The target is an excisionase from Vibrionaceae: MELLTLPANKWVGSNIVTATFGLTEEALNNYRQKVWQQGKHYLKIGTSGEASLRKAKIVYNIAEINTWIESYPQQ

The starting binder is an antibody Fv: VH: EVQLQQSGPELVKPGASVKMSCKASGYIFTFIILHWVKQKPGQGLEWIGYIDPGSGETKYNEKFKGKATLTSDKSSSTAYMELSSLASEDSAVYYCARFNFRKGLLYWGQGTLVTVSA VL: NIMMTQSPSSLAVSAGEKVTMSCKSSQSLLFSDLSIILLAWYQQKPGQSPKLLIYWASKRESGVPDRFTGSGSGTDFTLTISSVQAEDLAVYYCHQTLSGPTFGGGTKLEIK

Modelled complex:
Amino acid sequence: MELLTLPANKWVGSNIVTATFGLTEEALNNYRQKVWQQGKHYLKIGTSGEASLRKAKIVYNIAEINTWIESYPQQ
Amino acid sequence: EVQLQQSGPELVKPGASVKMSCKASGYIFTFIILHWVKQKPGQGLEWIGYIDPGSGETKYNEKFKGKATLTSDKSSSTAYMELSSLASEDSAVYYCARFNFRKGLLYWGQGTLVTVSA
Amino acid sequence: NIMMTQSPSSLAVSAGEKVTMSCKSSQSLLFSDLSIILLAWYQQKPGQSPKLLIYWASKRESGVPDRFTGSGSGTDFTLTISSVQAEDLAVYYCHQTLSGPTFGGGTKLEIK
């Protein structure tokens, strides 16, 4: 029932992920490249009103990251 | 298993500097922020700052800017804290500590006792 | 700076009694959009390093006995020990990690 207290699909910046889990930017980059799925754990979003995404911001689904953390032994 | 092994006790004179270490094992050193905490004898815990061991980026409690300097060495998985211009109020146990991904400081070093004595 | 204030500074109780201690923050520790409260409780027994008890205000860390309960929201938080045991002799600290992490001043629990 604990998961019912977390907003589903809430997307946050890396600073919130660091504050919540203590993860560095290097860890986030590694997990995005090797284990996390775009659309589930993170998204790349445009920060301008243009059709092309020249500069993308990365946001994270903190609930999905928490589920991933709880599913694996952490070192 | 995750372990944080700190350097041994230091007896130092006022005005000197001291550099202590925290050797990490059991995890990828550059993936987790490492915190430093001060505790004067019989007193509470005081956050000093943290370091991102990958980038070297630091964040300090304003009280400790100019007093504490945090560094790290990726190749040895060791974080360091240097305290400068030591005075009697700097006599304390200093801890390194890290999150376990469960949103708290689960892993603590055993502490480094610093005694500033004339 | 988020200031953390704990009360009482100390208390003494008999084994088996219920203990409640307070932690107050100078601003909310809730990320309203996330329903996450960045507040933790630590136990420090004499001569030992602190031990994590509670995270996210109310979640017990693995291996922490059920008699320890964290509660509260916004700026007001409580740690409750439902039936104190002799081994609970310690200082208890609250800790926020939202902005420039800070600790409360601690509550010392003694057993009569």

Numbering is sequential along each chain. All structures here are modelled, and each mutation's effect is inferred from computation rather than measured.

The site combines helical surfaces with a loop at target Gly22 to Thr24. Heavy-chain Phe31 and Ile33 hydrogen-bond to this loop, backbone to backbone, while heavy-chain Phe101 rests against target Leu23, Ile69 and Gln74. The light chain's CDR-L1 loop reaches target Lys10, Ile16 and Ile62. Each trial modifies the baseline, meaning the best design so far.

Q: True or false: heavy-chain p.Ile33Phe with light-chain p.Ser35Lys would outperform the baseline.

A: False, it is predicted to do far worse. In the baseline, heavy-chain Ile33 touches and hydrogen-bonds to target Gly22, and light-chain Ser35 bonds to the backbone of target Thr5. The variant cannot be placed reliably on the target, so neither mutation can be singled out.

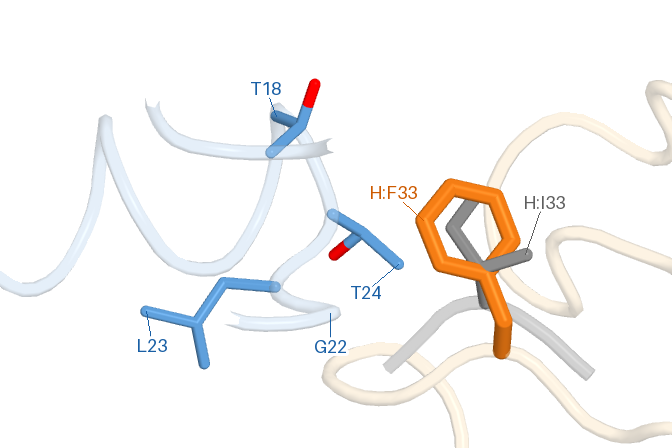
Heavy-chain p.Ile33Phe, old side chain gray and new orange, with target Thr18, Gly22, Leu23 and Thr24 in blue. Throughout, dashed lines are the polar contacts of just the one model drawn; the text follows the consensus of the predictions, so the two can differ.

Q: How would you describe the impact of heavy-chain p.Pro53Phe with light-chain p.Leu34Tyr?

A: Strongly negative, by prediction. Heavy-chain Pro53 grazes target Thr24, and light-chain Leu34 lies against target Ile62. Two bulky rings may be hard to accommodate, but no dependable arrangement emerges to confirm that.

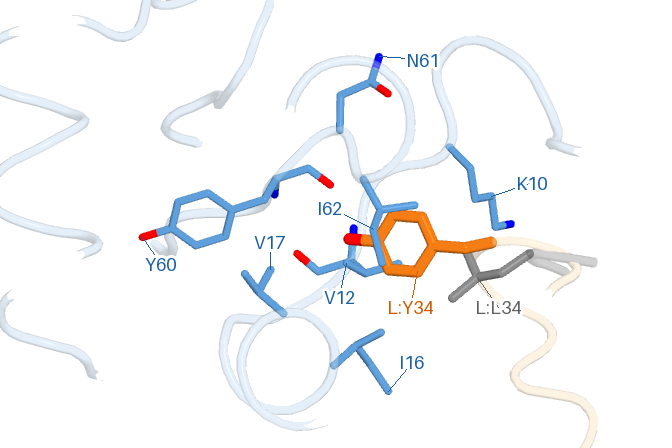
Light-chain p.Leu34Tyr, overlaid on the baseline pose, near target Val12, Ile16 and Ile62.

Q: What consequence do heavy-chain p.Phe31Gly and light-chain p.Leu34Ile have?

A: Predicted binding becomes much weaker, and the binder's placement is uncertain. Heavy-chain Phe31 covers target Glu26, Ala27, Asn30 and Tyr31. Glycine has no side chain to cover that helix, a plausible cost, though the light-chain mutation may contribute.

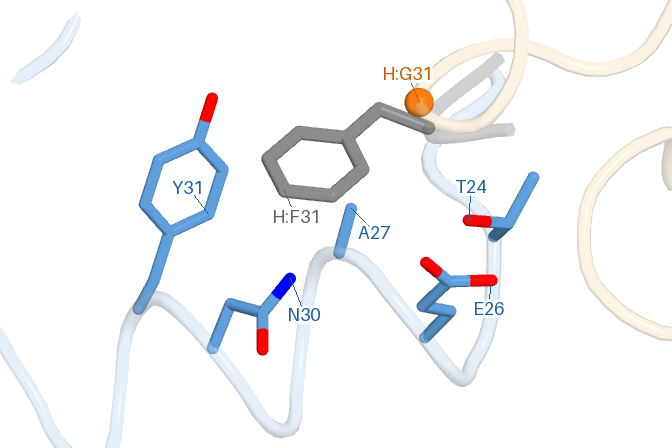
Heavy-chain p.Phe31Gly beside target Glu26, Ala27, Asn30 and Tyr31.

Q: Are light-chain p.Asp33Tyr and p.Leu34Phe harmful or helpful?

A: Neither, the pair is modelled as roughly neutral. Light-chain position 33 trades a salt bridge with target Lys10 for contact with target Val12 and Ile16. Light-chain Phe34 keeps target Ile62 and adds Ala63 and Asn66. Touching more of the target does not guarantee improvement.

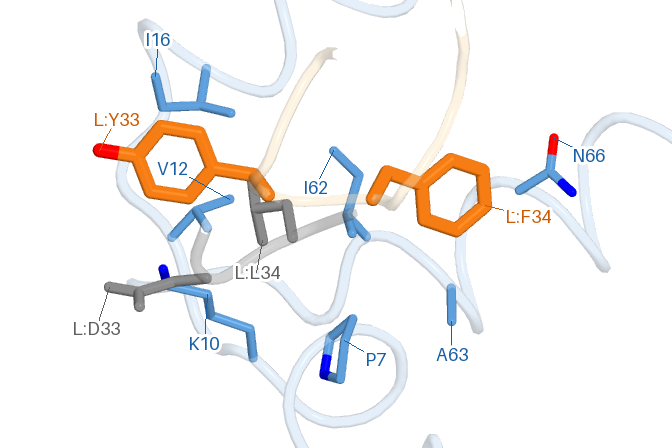
Light-chain p.Asp33Tyr and p.Leu34Phe among target Lys10, Val12, Ile16, Ile62 and Asn66.

Q: Quick sanity check on light-chain p.Asp33Tyr with p.Ile36Lys: gain, loss, or wash?

A: A predicted gain, and both mutations enter the baseline. Light-chain Tyr33 gives up the salt bridge to lie across target Asn9, Val12, Ile16 and Ile62, a mostly hydrophobic patch suited to a ring. Heavy-chain Phe101 gains contact and a backbone hydrogen bond with target Phe21. Light-chain position 36 makes no lasting contact before or after, yet the previous trial had the same tyrosine and only tied, so credit belongs to the pair.

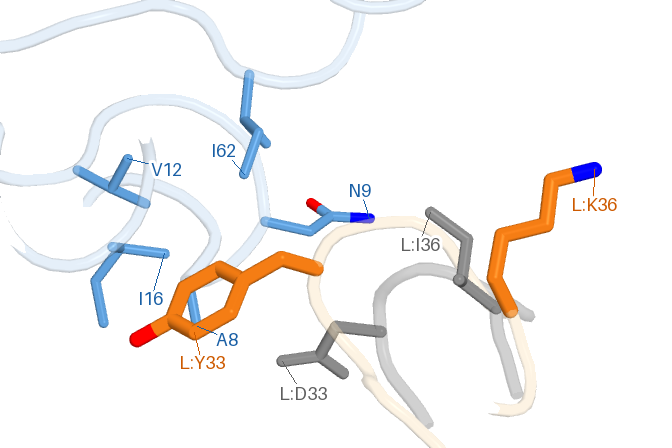
Light-chain p.Asp33Tyr and p.Ile36Lys, old binder overlaid on the new pose, with target Asn9, Val12, Ile16 and Ile62.

Q: True or false: heavy-chain p.Phe31Leu with light-chain p.Ser32Thr would beat the baseline.

A: False, it is expected to underperform. Heavy-chain Leu31 keeps the hydrogen bonds to target Thr24 and still meets Glu26 and Ala27, but no longer reaches target Asn30 or Tyr31. Light-chain position 32 stays clear of the target, making the lost helix coverage the likelier cause.

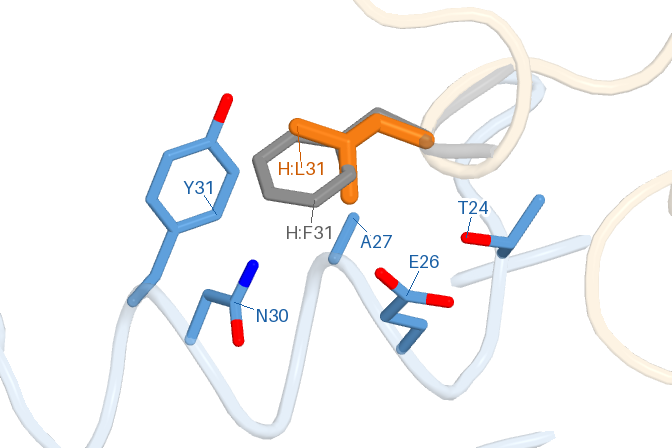
Heavy-chain p.Phe31Leu with target Thr24, Glu26, Ala27, Asn30 and Tyr31.

Q: How would you describe the impact of light-chain p.Leu34Ser?

A: Negligible, according to the prediction. The leucine leans on target Phe21, Ile62 and Asn66, whereas serine only brushes target Asn66 and Glu70. Heavy-chain Phe101 lets go of target Phe21 while light-chain Phe31 takes it up, so neighbours may compensate.

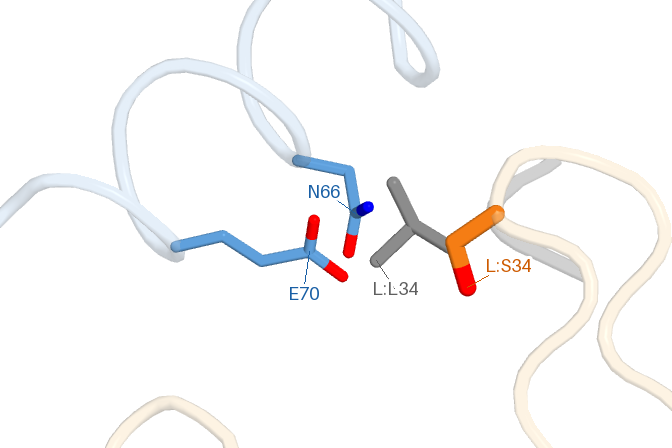
Light-chain p.Leu34Ser, old binder overlaid on the new pose, near target Asn66 and Glu70.

Q: What consequence do heavy-chain p.Tyr27Asp and p.Ile32Leu have?

A: Modelled binding becomes much weaker. Heavy-chain position 27 loses its faint touch on target Gln75, while position 32 still skims the target loop. Heavy-chain Val2 and Arg98 also release Gln75, and heavy-chain Phe101 loses its bond to target Phe21. New light-chain contacts with target Glu70 do not make up the difference. The original residues may help shape CDR-H1.

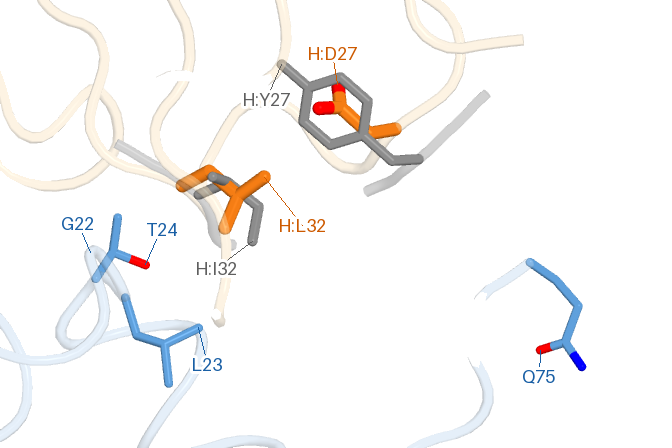
Heavy-chain p.Tyr27Asp and p.Ile32Leu with target Gly22, Leu23, Thr24 and Gln75.

Q: Are heavy-chain p.Ile33Val and p.Arg98Tyr harmful or helpful?

A: Harmful, in the model. Valine preserves the contacts with target Gly22, but tyrosine drops the arginine's hydrogen bond to the backbone of target Gln75. Heavy-chain Phe101 also loses target Gln74 and its bond to Phe21. A looser hold on the target's tail may explain the decline.

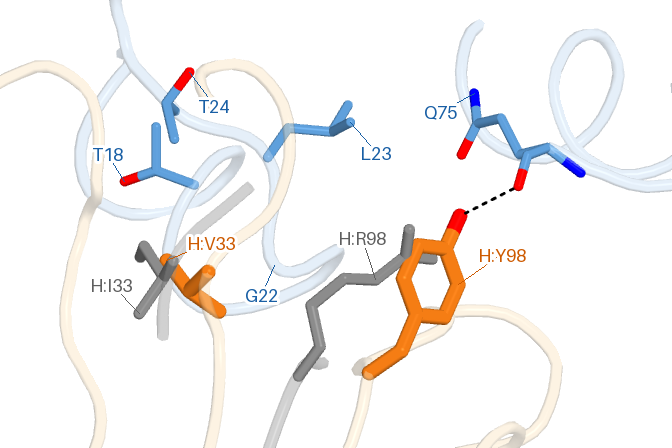
Heavy-chain p.Ile33Val and p.Arg98Tyr with target Thr18, Gly22 and Gln75.

Q: Quick check on heavy-chain p.Phe31Leu with p.Gly54Lys: gain, loss, or wash?

A: A large predicted loss. Leucine again falls short of target Asn30 and Tyr31. Lysine forms a salt bridge with target Glu26, which glycine hardly reaches, yet this pair fares worse than the earlier leucine variant. The contacts do not readily explain the extra cost, though CDR-H2 may need glycine's flexibility.

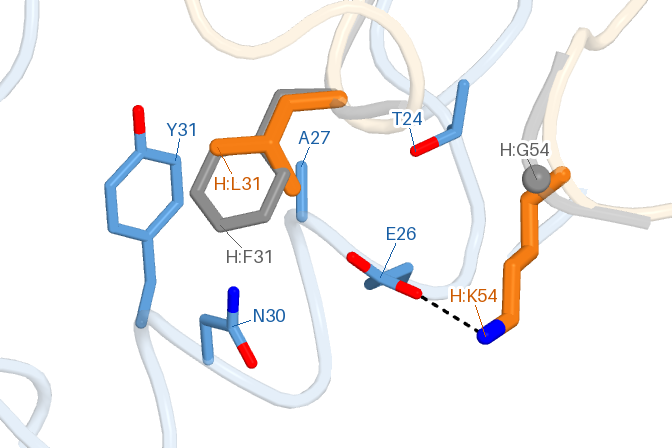
Heavy-chain p.Phe31Leu and p.Gly54Lys beside target Glu26, Asn30 and Tyr31.

Q: True or false: heavy-chain p.Ile33Pro would outperform the baseline.

A: False, its computed binding is weaker. Proline shifts toward target Leu23 and Thr24 and loses the backbone hydrogen bond with target Gly22, probably because it has no amide hydrogen to donate. Heavy-chain Arg98 also releases target Gln75, and new contacts from heavy-chain Arg102 to target Ala19 and Thr20 do not compensate.

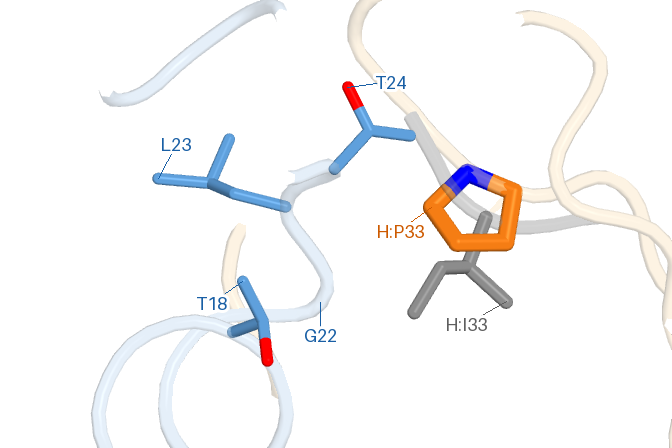
Heavy-chain p.Ile33Pro near target Gly22, Leu23 and Thr24.

Q: How would you describe the impact of light-chain p.Ser32Gly with p.Trp56Phe?

A: It is predicted to be negligible. Neither position engages the target consistently, before or after, which probably explains the tolerance. Heavy-chain Val2 loses target Gln75 at no apparent cost.

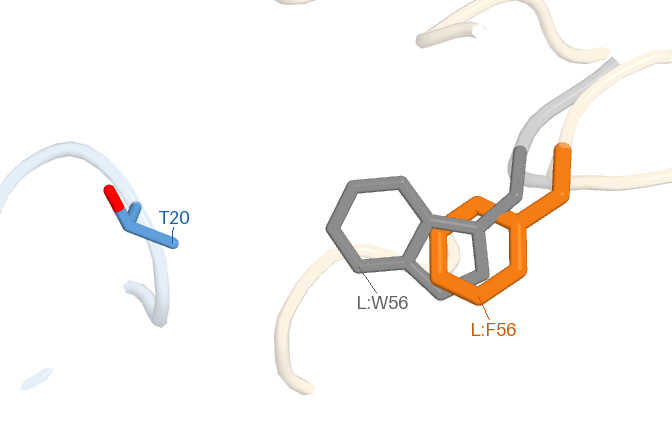
Light-chain p.Trp56Phe with target Thr20.

Q: What consequence do heavy-chain p.Phe31Tyr and p.Arg102Gly have?

A: Predicted binding becomes stronger, and both mutations join the baseline. Tyrosine keeps the bonds to target Thr24 and the full helix coverage, while adding a hydroxyl to a partly polar setting. Glycine gives up the arginine's contacts with target Ile69 and Glu70 and lightly touches target Thr20 and Phe21. Neighbouring heavy-chain Phe101 leaves Phe21 and gains target Gln75. Either mutation, or both, could be responsible.

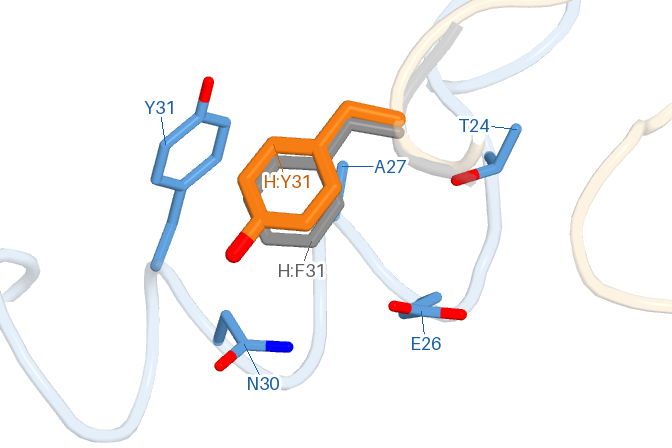
Heavy-chain p.Phe31Tyr against target Glu26, Ala27, Asn30 and Tyr31.

Q: Is heavy-chain p.Ile33Phe with light-chain p.Tyr33Leu harmful or helpful?

A: Neither, the computed result is about even. The phenylalanine keeps the bond to target Gly22 and spreads over target Thr18, Leu23 and Thr24. The leucine leaves target Val12, Ile16 and Ile62 for Lys10, and light-chain Lys36 pairs with target Glu70. Gains and losses may cancel. This phenylalanine also appears in the first trial, suggesting that the failure there depends on its partner mutation or the surrounding sequence.

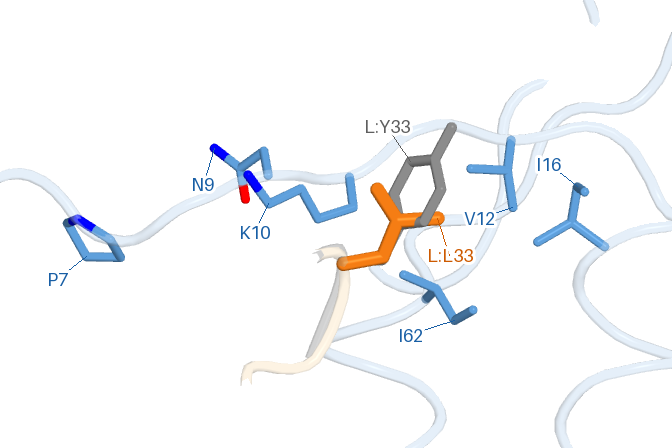
Light-chain p.Tyr33Leu among target Lys10, Val12, Ile16 and Ile62.

Q: Quick sanity check on heavy-chain p.Phe99Gln: gain, loss, or wash?

A: A predicted gain, and it is kept. The baseline's phenylalanine only grazes target Phe21 and Gly22, whereas glutamine settles against both. Heavy-chain Gly102 also gains a backbone hydrogen bond with target Thr20. The slimmer, more flexible side chain probably lets CDR-H3 sit closer.

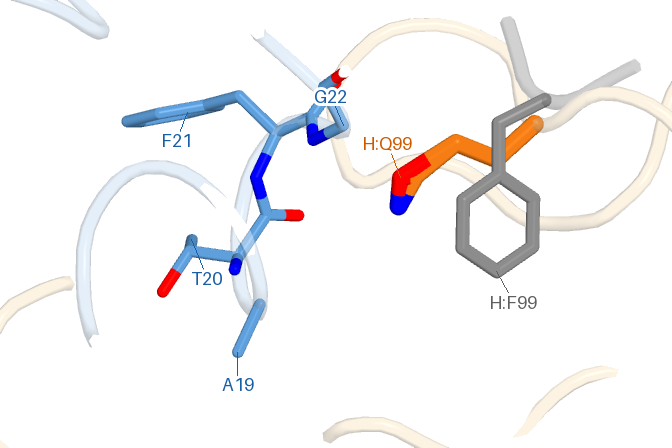
Heavy-chain p.Phe99Gln beside target Ala19, Thr20, Phe21 and Gly22.

The best design carries light-chain p.Asp33Tyr and p.Ile36Lys with heavy-chain p.Phe31Tyr, p.Phe99Gln and p.Arg102Gly. Its interface is modelled with confidence, and it is predicted to bind far better than the starting antibody.

Its sequence is: VH: EVQLQQSGPELVKPGASVKMSCKASGYIFTYIILHWVKQKPGQGLEWIGYIDPGSGETKYNEKFKGKATLTSDKSSSTAYMELSSLASEDSAVYYCARQNFGKGLLYWGQGTLVTVSA VL: NIMMTQSPSSLAVSAGEKVTMSCKSSQSLLFSYLSKILLAWYQQKPGQSPKLLIYWASKRESGVPDRFTGSGSGTDFTLTISSVQAEDLAVYYCHQTLSGPTFGGGTKLEIK

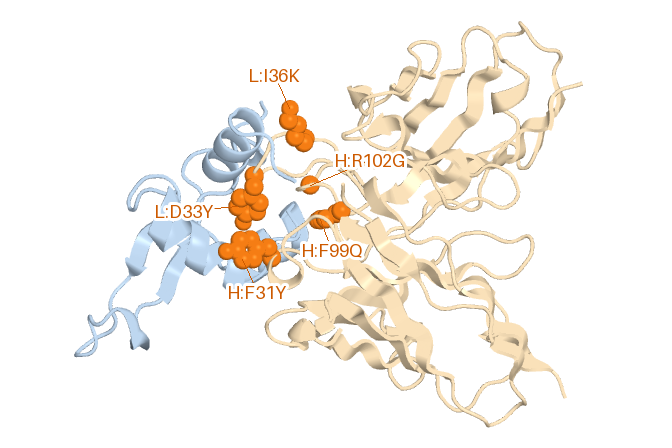
The whole final complex, target pale blue and binder pale orange, with side chains that differ from the start as orange spheres.

Against this target, the predictions favor a heavy chain that hydrogen-bonds backbone to backbone, from positions 31, 33 and 102 to target Thr24, Gly22 and Thr20 respectively. Heavy-chain position 31 does best with an aromatic ring reaching target Asn30 and Tyr31, and in the final model its tyrosine also hydrogen-bonds to Asn30. In heavy-chain CDR-H3, the favored combination is a flexible Gln99, a small Gly102 and an aromatic Phe101 against target Leu23, Ile69 and the tail. Of the retained mutations, only the glutamine is tested alone.

On the light chain, the predictions favor Tyr33 over the hydrophobic patch around target Val12 and Ile62, accompanied by light-chain Lys36, while light-chain position 34 tolerates even serine. They argue against smaller side chains at heavy-chain position 31 and proline at heavy-chain position 33. Paired mutations also suggest caution in disturbing heavy-chain Tyr27, Ile32, Pro53, Gly54 and Arg98, or light-chain Ser35.